Antibody mutations and predicted binding to cytidine deaminase

The target is cytidine deaminase from Gammaproteobacteria: MTVEEQQLIDAAKNVRHNAHAPYSGYTVGAALIDHTGTLHTGCNVENAAFPEGTCAEANAIGSMVAAGGKRIVAIAAVGGTDDIEACTPCGGCRQSILEFADDDTRIILIGEGNQIDSYSIDELLPAAFRLK

The starting antibody Fv, with its heavy (HC) and light (LC) chains each numbered sequentially, is: VH: QVQLVQSGAEVKKPGSSVKVSCKASGYTINQLSMHWVRQAPGQGLEWMGIIDFVTNKAYYNQRFKGRVTITADESTSTAYMELSSLRSEDTAVYYCARTRLLGSGFAYWGQGTLVTVSS VL: DIVMTQTPLSLSVTPGQPASISCRSSQSLRYSKRNSLLHWYLQKPGQSPQLLIYKGSKRASGVPDRFSGSGSGTDFTLKISRVEAEDVGVYYCMQTTDSTITFGQGTKLEIK

Co-folded model of the target and the binder:
């Protein structure tokens, strides 16, 4: 685990506190660094119409794109209820990350035992859909 | 162009503290972090720690934990490193440094600040 | 902490001749399939360190192509194909794979 991975995890933990999750109580924060070195964050936003909810990773990517960022260098996500739990992006969020990822992009997550794990896009999304 | 400009040289007595500043300027002012590295005369480089400008959270080399405090002021793009309970062995040049991209080494270095601890 | 060991600690080279500096780590520095988080610096006399090579083999901006980095895992090499007078100084390897960043002890390069 690099110090930069720990920094991104801590940023994700911080923004997680702002999540809007009244229906499930499951809060997620995401933090990413784009190709210019700029930090972007997002948290999940639930909706009473569940299909209208948005995930933390997509919201962080939205912030990146809105600020002119074009590629993800690294992204961290942290989720849970009262305590941090092992968390992986859902299929939709994995695909959203792929859209802005390359072979060097790192996905940083908390696994079992609160261990920080780092993945390439290929390790996380071996059968991911891509448009050429 | 990114520049890292440090505060001037200092002479300190054993047991006192020193606080070195590092101001970032240039294109990328929204820096996530700043590293601190020291070099005793005629010796190698030693990493001291890093500060995150966004969370204001510092991460330290355990060799210095308890004696070093690293802080930041995002509004002025300035990082600070304070070393307490100074000893003669703390005589060194203190550098701030920054990566250009995550995981790519320290592309930018300050000019260095000589701290002399005279007994 | 990951221990970084450089060899040799001192090197005298005739201008125009090649030079090679080894860096070994106590643990693997592999971060991904293609990247090891091992970086090389040159500190010229009286100057701050300057980045030469990052991620094992990538040249930093403005670094001449006579500098190259190779290796993976625990064994890394910096090569200078033809040493010039401006290459004098101390070379350091640095790892960023762990939460504590560590440097090699340095290799002083002098002109013979």
């Amino acid at each position: 685990m690099t110090v930069e991975e720990q920094q991104l995890i801590d940023a994700a933990k911080n923004v997680r506190h702002n999540a809007h999750a009244p229906y499930s109580g499951y809060t997620v924060g995401a933090a990413l660094i784009d190709h210019t070195g700029t930090l972007h964050t997002g948290c999940n936003v639930e909706n009473a119409a569940f299909p209208e909810g948005t995930c933390a990773e997509a919201n962080a990517i939205g912030s990146m794109v809105a600020a002119g960022g074009k590629r993800i260098v690294a992204i961290a996500a942290v989720g849970g209820t009262d305590d941090i739990e092992a968390c992986t992006p859902c299929g939709g969020c994995r695909q959203s990350i792929l859209e802005f990822a390359d072979d060097d992009t790192r996905i940083i997550l908390i696994g079992e035992g609160n261990q920080i794990d780092s993945y390439s896009i290929d390790e996380l999304l071996p059968a991911a859909f891509r448009l050429k | 162009q990114v520049q890292l400009v440090q505060s001037g040289a200092e002479v300190k007595k054993p047991g006192s503290s020193v606080k070195v500043s590092c101001k970032a300027s240039g294109y990328t002012i929204n820096q996530l972090s700043m590293h601190w590295v020291r070099q005793a005369p005629g010796q190698g480089l030693e990493w001291m720690g890093i500060i995150d400008f966004v969370t204001n959270k510092a991460y330290y080399n355990q060799r210095f934990k308890g004696r070093v405090t690293i802080t930041a002021d995002e509004s002025t793009s300035t990082a600070y490193m304070e070393l307490s309970s100074l000893r003669s062995e703390d005589t060194a040049v203190y550098y701030c440094a920054r990566t250009r991209l995550l995981g790519s080494g320290f592309a930018y270095w300050g000019q260095g600040t000589l701290v002399t601890v005279s007994s | 902490d990951i221990v970084m060991t450089q060899t040799p600690l001192s090197l005298s080279v005739t201008p125009g001749q090649p030079a090679s500096i080894s860096c070994r780590s106590s643990q693997s520095l592999r971060y991904s399939k293609r990247n090891s988080l091992l970086h090389w610096y040159l500190q010229k006399p009286g100057q701050s360190p300057q980045l030469l090579i990052y991620k094992g083999s990538k040249r930093a901006s403005g670094v001449p192509d006579r500098f190259s980095g190779s290796g993976s895992g625990t064994d890394f090499t910096l090569k200078i194909s033809r040493v010039e007078a401006e290459d004098v100084g101390v070379y350091y390897c640095m790892q960023t794979t762990d939460s504590t960043i560590t440097f090699g002890q340095g290799t002083k390069l002098e002109i013979k």

All structures and outcomes described here are computed predictions, plausible but untested by experiment.

Does the HC Gly103 to Asn candidate lose affinity for the target? No, it is predicted to gain a great deal, and it becomes the baseline. This CDR-H3 position keeps its backbone hydrogen bond to target Glu4, while the new side chain rests against target Thr2 and hydrogen-bonds to it. HC His35 also gains a bond to target Glu4, and the HC Ile51 backbone one to target Gln7. These polar contacts apparently outweigh a lost salt bridge between HC Lys57 and target Asp10.

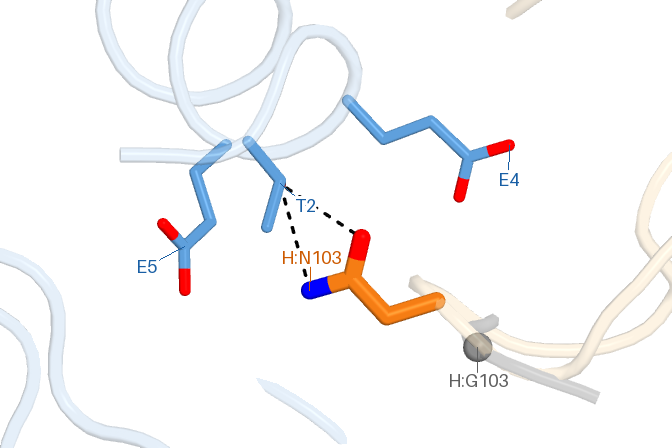
HC Gly103 to Asn is shown with the old residue in gray, the new in orange, and target Thr2, Glu4 and Glu5 in blue. Each close-up shows one of several predicted models, with close polar atoms joined by dashes; the text follows the consensus of the predictions, so the two can differ.

With HC Leu102 to Lys and LC Tyr31 to Trp, would the binder hold on more firmly? No, far less firmly, by prediction. In the baseline, the leucine lies against target Glu4 and Ala74, while the tyrosine hydrogen-bonds to target Glu5 and touches Arg106. The candidate has no reliable pose. Burying a charge in place of leucine could be costly, but the larger ring may share the blame.

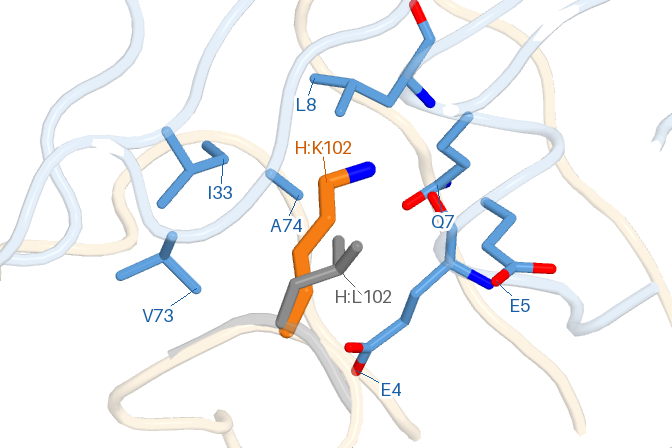
HC Leu102 to Lys is overlaid on the earlier pose, near target Glu4, Ile33 and Ala74.

HC Ser33 to His with HC Ile51 to Leu makes a better binder than the baseline: agree or disagree? Disagree; it is predicted to bind far worse. Both original residues hydrogen-bond to target Gln7, the isoleucine through its backbone. The candidate cannot be placed with confidence, so its contacts offer no explanation.

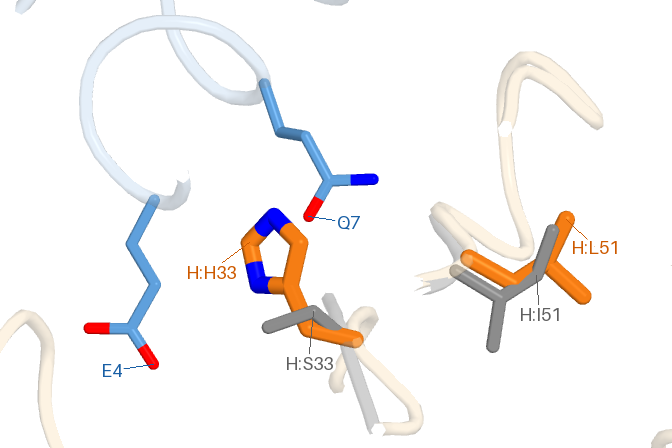
HC Ser33 to His and HC Ile51 to Leu appear beside target Glu4 and Gln7.

Briefly, what do HC Val54 to Trp and LC Leu37 to Asp do to binding? They severely impair it in the model. The valine sits against target Leu39, and the LC leucine only grazes target Thr2. Crowding by tryptophan or a poorly accommodated charge might be responsible, but there is no dependable pose to check.

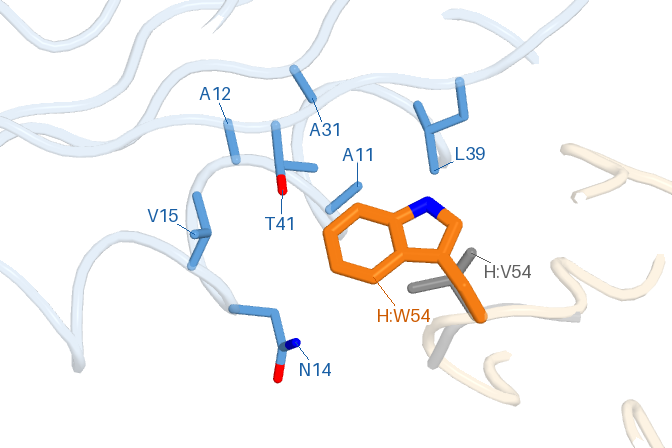
HC Val54 to Trp is overlaid on the earlier pose, near target Ala11, Asn14 and Leu39.

Would swapping the baseline for the candidate with HC Asp52 to Asn and LC Ser32 to Thr improve our hit? Yes, it is a predicted improvement, and both mutations carry forward. Where aspartate simply touched target Gln7, asparagine hydrogen-bonds to both its backbone and its side chain, plausibly because an amide can donate hydrogen bonds as well as accept them. The threonine settles against target Arg106, and HC contacts with target Leu39 and Ala11 grow, though HC Ile51 and LC Asn35 lose hydrogen bonds. Either mutation could account for the gain.

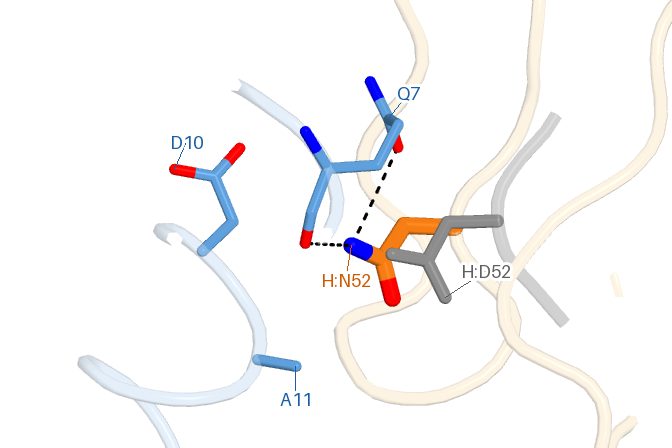
HC Asp52 to Asn appears with target Gln7, Asp10 and Ala11.

Does the candidate with HC Asn52 to Phe and HC Asn103 to Gly lose affinity? Yes, predicted affinity falls. Phenylalanine lies across target Val3, Glu4 and Gln7 but cannot replace the amide's hydrogen bonds, glycine gives up target Thr2, and the pose shifts. Glycine has already fared worse at this position, so the ring's own cost is uncertain.

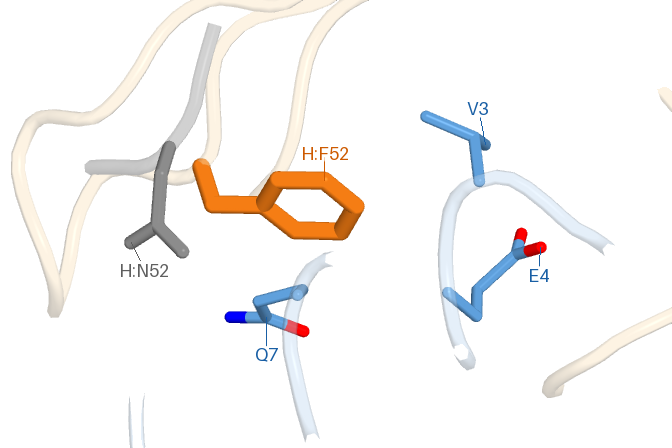
HC Asn52 to Phe is shown near target Val3, Glu4 and Gln7, with the old binder overlaid on the new pose.

Given HC Asn30 to Thr and HC Asn52 to Leu, would the binder grip more firmly? No, a looser grip is expected. HC position 30 loses its backbone pairing with target Leu39. The leucine touches target Gln7 and Ala11 without hydrogen bonding, and a restored salt bridge from HC Lys57 to target Asp10 does not make up the difference. This again suggests that target Gln7 prefers a polar partner, although neither mutation is isolated.

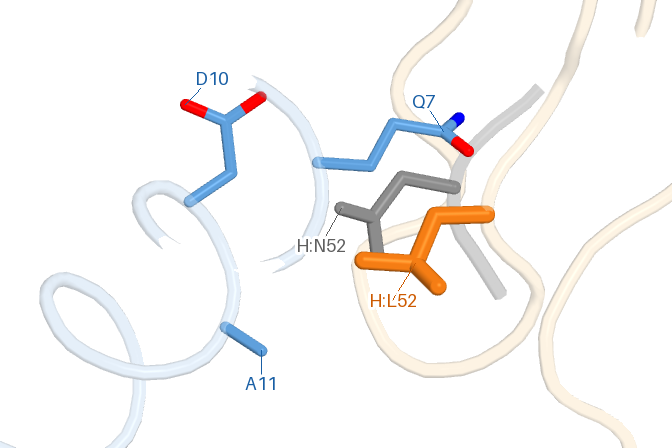
HC Asn52 to Leu appears with target Gln7, Asp10 and Ala11.

HC Gln31 to Ile beats the baseline: agree or disagree? Disagree; its modelled binding is far worse, with no trustworthy pose. This CDR-H1 glutamine only brushes target Leu39, so direct contacts do not explain the drop. A branched, nonpolar side chain may disturb the loop.

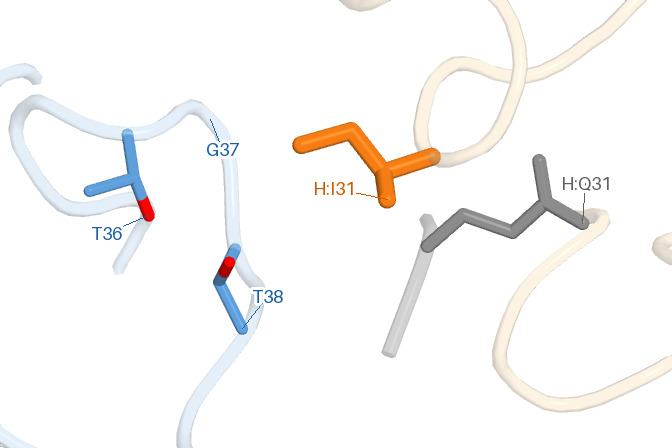
HC Gln31 to Ile appears with target Thr36, Gly37 and Thr38.

In short, how do HC Ser33 to Phe and LC Thr32 to Gln affect binding? They have almost no predicted effect, and the baseline stays. Serine now hardly reaches target Gln7, whereas phenylalanine lies against both it and target Glu4. The LC glutamine trades contact with target Arg106 for a hydrogen bond to target Ser118. Since a ring fits at HC position 33 here, size alone is unlikely to explain the earlier histidine candidate.

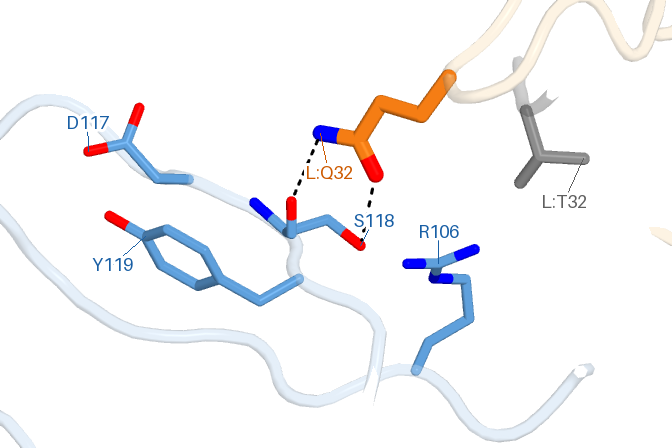
LC Thr32 to Gln appears with target Arg106 and Ser118.

Would adopting LC Tyr31 to Ala improve our hit? No, it is predicted to be a lateral move and is not kept. Alanine gives up hydrogen bonds to target Glu5 and Ser118 and most of the contact with target Arg106. Well connected as it looks, the tyrosine seems to add little overall.

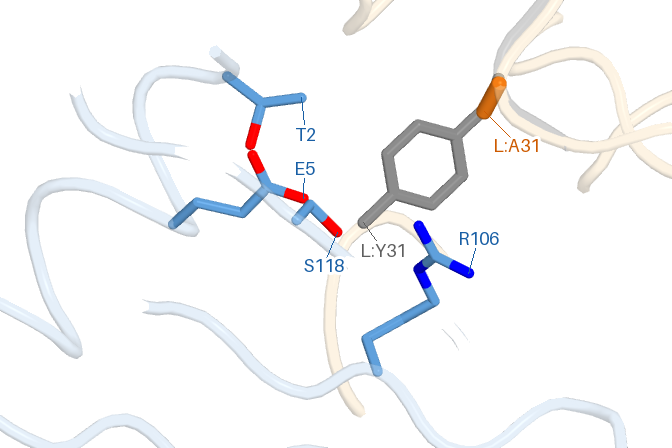
LC Tyr31 to Ala appears with target Glu5, Arg106 and Ser118.

Does the HC Ile51 to Asp candidate lose affinity? No, computed affinity is preserved, and the baseline stands. Isoleucine only skims target Gln7, while aspartate hydrogen-bonds to it through the binder's backbone. That bond does not use the new charge and brings no evident benefit.

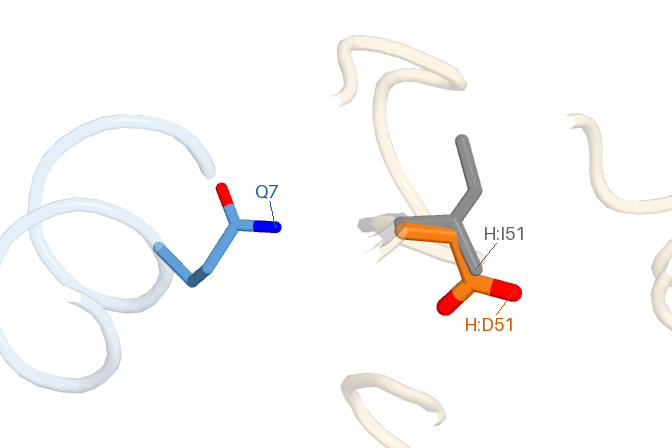
HC Ile51 to Asp appears beside target Gln7.

With HC Tyr27 to Trp and HC Ile29 to Ser, would the binder hold on more firmly? Yes, more firmly according to the prediction, and this becomes the baseline. Isoleucine had no steady target contact, but serine touches and hydrogen-bonds to target Thr38, while HC Asn30 loses some contact with target Leu39. A small hydroxyl suits the polar threonine and is the likelier cause. Neither ring at HC position 27 steadily meets the target, though an indirect effect remains possible.

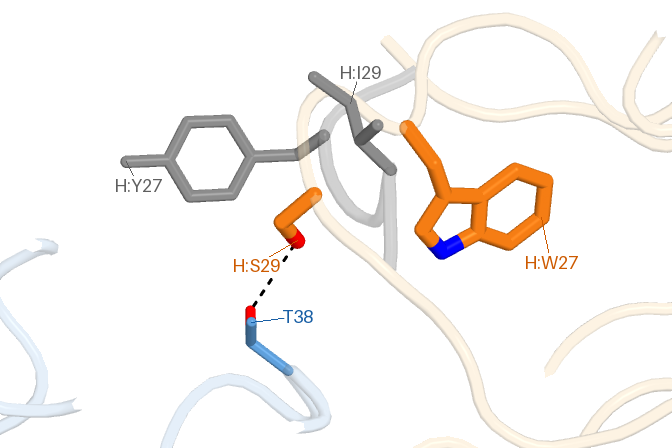
HC Ile29 to Ser and HC Tyr27 to Trp appear with target Thr38.

HC Leu32 to Pro with LC Lys58 to Phe outperforms the baseline: agree or disagree? Disagree; weaker binding is predicted. The leucine nestles among target Gln7, Leu8, Ile33 and Leu39, a largely hydrophobic patch where proline reaches only Ile33. Phenylalanine forfeits the lysine's salt bridge to target Asp104 and finds no lasting contact. Either loss could matter.

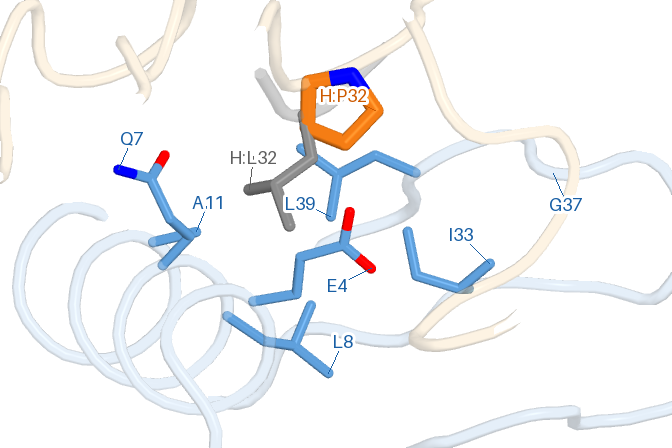
HC Leu32 to Pro appears with target Gln7, Leu8, Ile33 and Leu39.

Briefly, what does HC Arg100 to Leu do to binding? Next to nothing in the model, so arginine stays. Its hydrogen bond to the backbone of target His35 gives way to glancing contacts with target Thr36 and Gly37, suggesting that this bond to a target loop is dispensable.

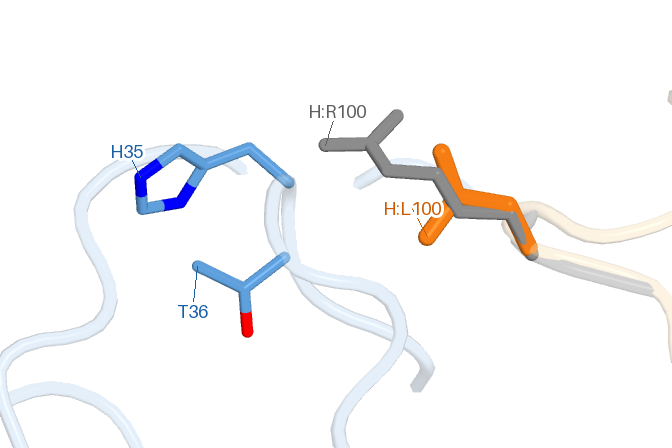
HC Arg100 to Leu appears with target His35 and Thr36.

Would switching to the candidate with HC Asn30 to Ser and LC Arg34 to Tyr improve our hit? No, predicted binding is about equal, and neither mutation is kept. Serine preserves the backbone pairing with target Leu39. Tyrosine loses the arginine's salt bridges to target Asp103 and Asp104, which may be worth little because water competes for such charges.

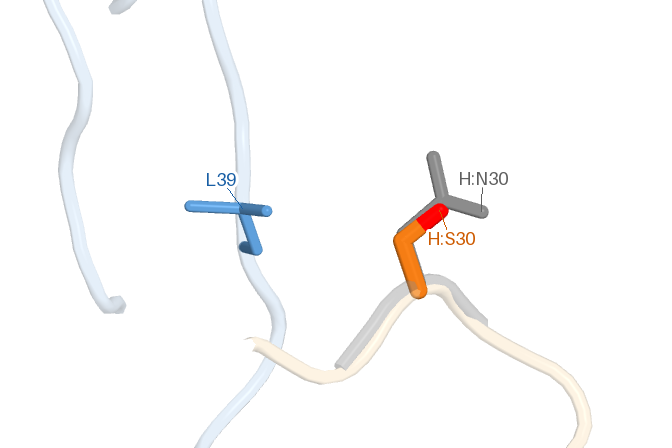
HC Asn30 to Ser appears beside target Leu39.

Does the candidate with HC Ser29 to Asn and HC Thr99 to Tyr lose affinity? Yes, a loss is predicted. Asparagine keeps the hydrogen bond to target Thr38, and tyrosine, like threonine, touches target Glu4. However, HC Leu101 and Leu102 lose their contacts with target Val73 and Ala74, respectively. The bulky tyrosine may displace these CDR-H3 neighbors, though it is not tested alone.

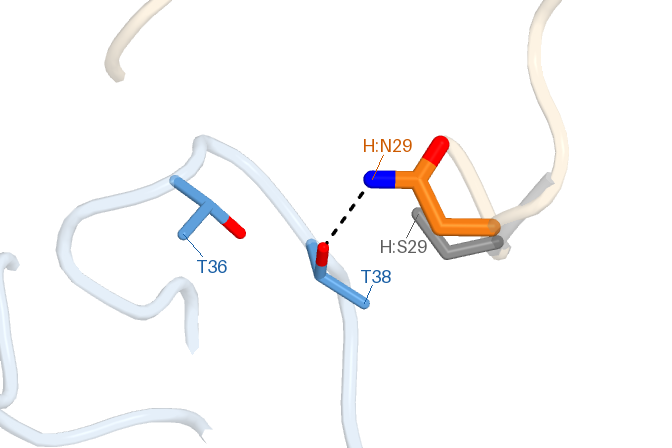
HC Ser29 to Asn appears with target Thr36 and Thr38.

Which design comes out best overall? It combines HC Tyr27 to Trp, HC Ile29 to Ser, HC Asp52 to Asn, HC Gly103 to Asn and LC Ser32 to Thr. Its interface is modelled with confidence, and it is predicted to bind far better than the start.

Its sequence is: VH: QVQLVQSGAEVKKPGSSVKVSCKASGWTSNQLSMHWVRQAPGQGLEWMGIINFVTNKAYYNQRFKGRVTITADESTSTAYMELSSLRSEDTAVYYCARTRLLNSGFAYWGQGTLVTVSS VL: DIVMTQTPLSLSVTPGQPASISCRSSQSLRYTKRNSLLHWYLQKPGQSPQLLIYKGSKRASGVPDRFSGSGSGTDFTLKISRVEAEDVGVYYCMQTTDSTITFGQGTKLEIK

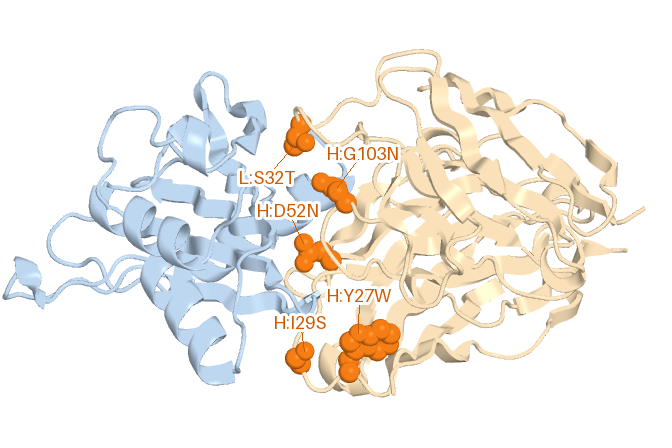
The final complex shows the target in pale blue and the binder in pale orange, with side chains that differ from the start as orange spheres.

What does this target want from a binder? The predictions favor compact hydrogen-bonding side chains on the heavy chain. The clearest case is HC Asn103 against target Thr2 and Glu4. Paired mutations also support HC Asn52 at target Gln7, HC Ser29 at target Thr38, and an HC position 30, Asn or Ser, that keeps its backbone paired with target Leu39. Alongside these, they favor leucines on nonpolar surfaces: HC Leu32 against target Leu8, Ile33 and Leu39, and HC Leu101 and Leu102 against target Val73 and Ala74. LC Tyr31, LC Arg34 and HC Arg100 appear replaceable despite their contacts.

The predictions argue directly against isoleucine at HC position 31. Less certainly, because the mutations come in pairs, they disfavor nonpolar side chains at HC position 52, proline at HC 32, large rings at HC 54 or 99, and lysine at HC 102.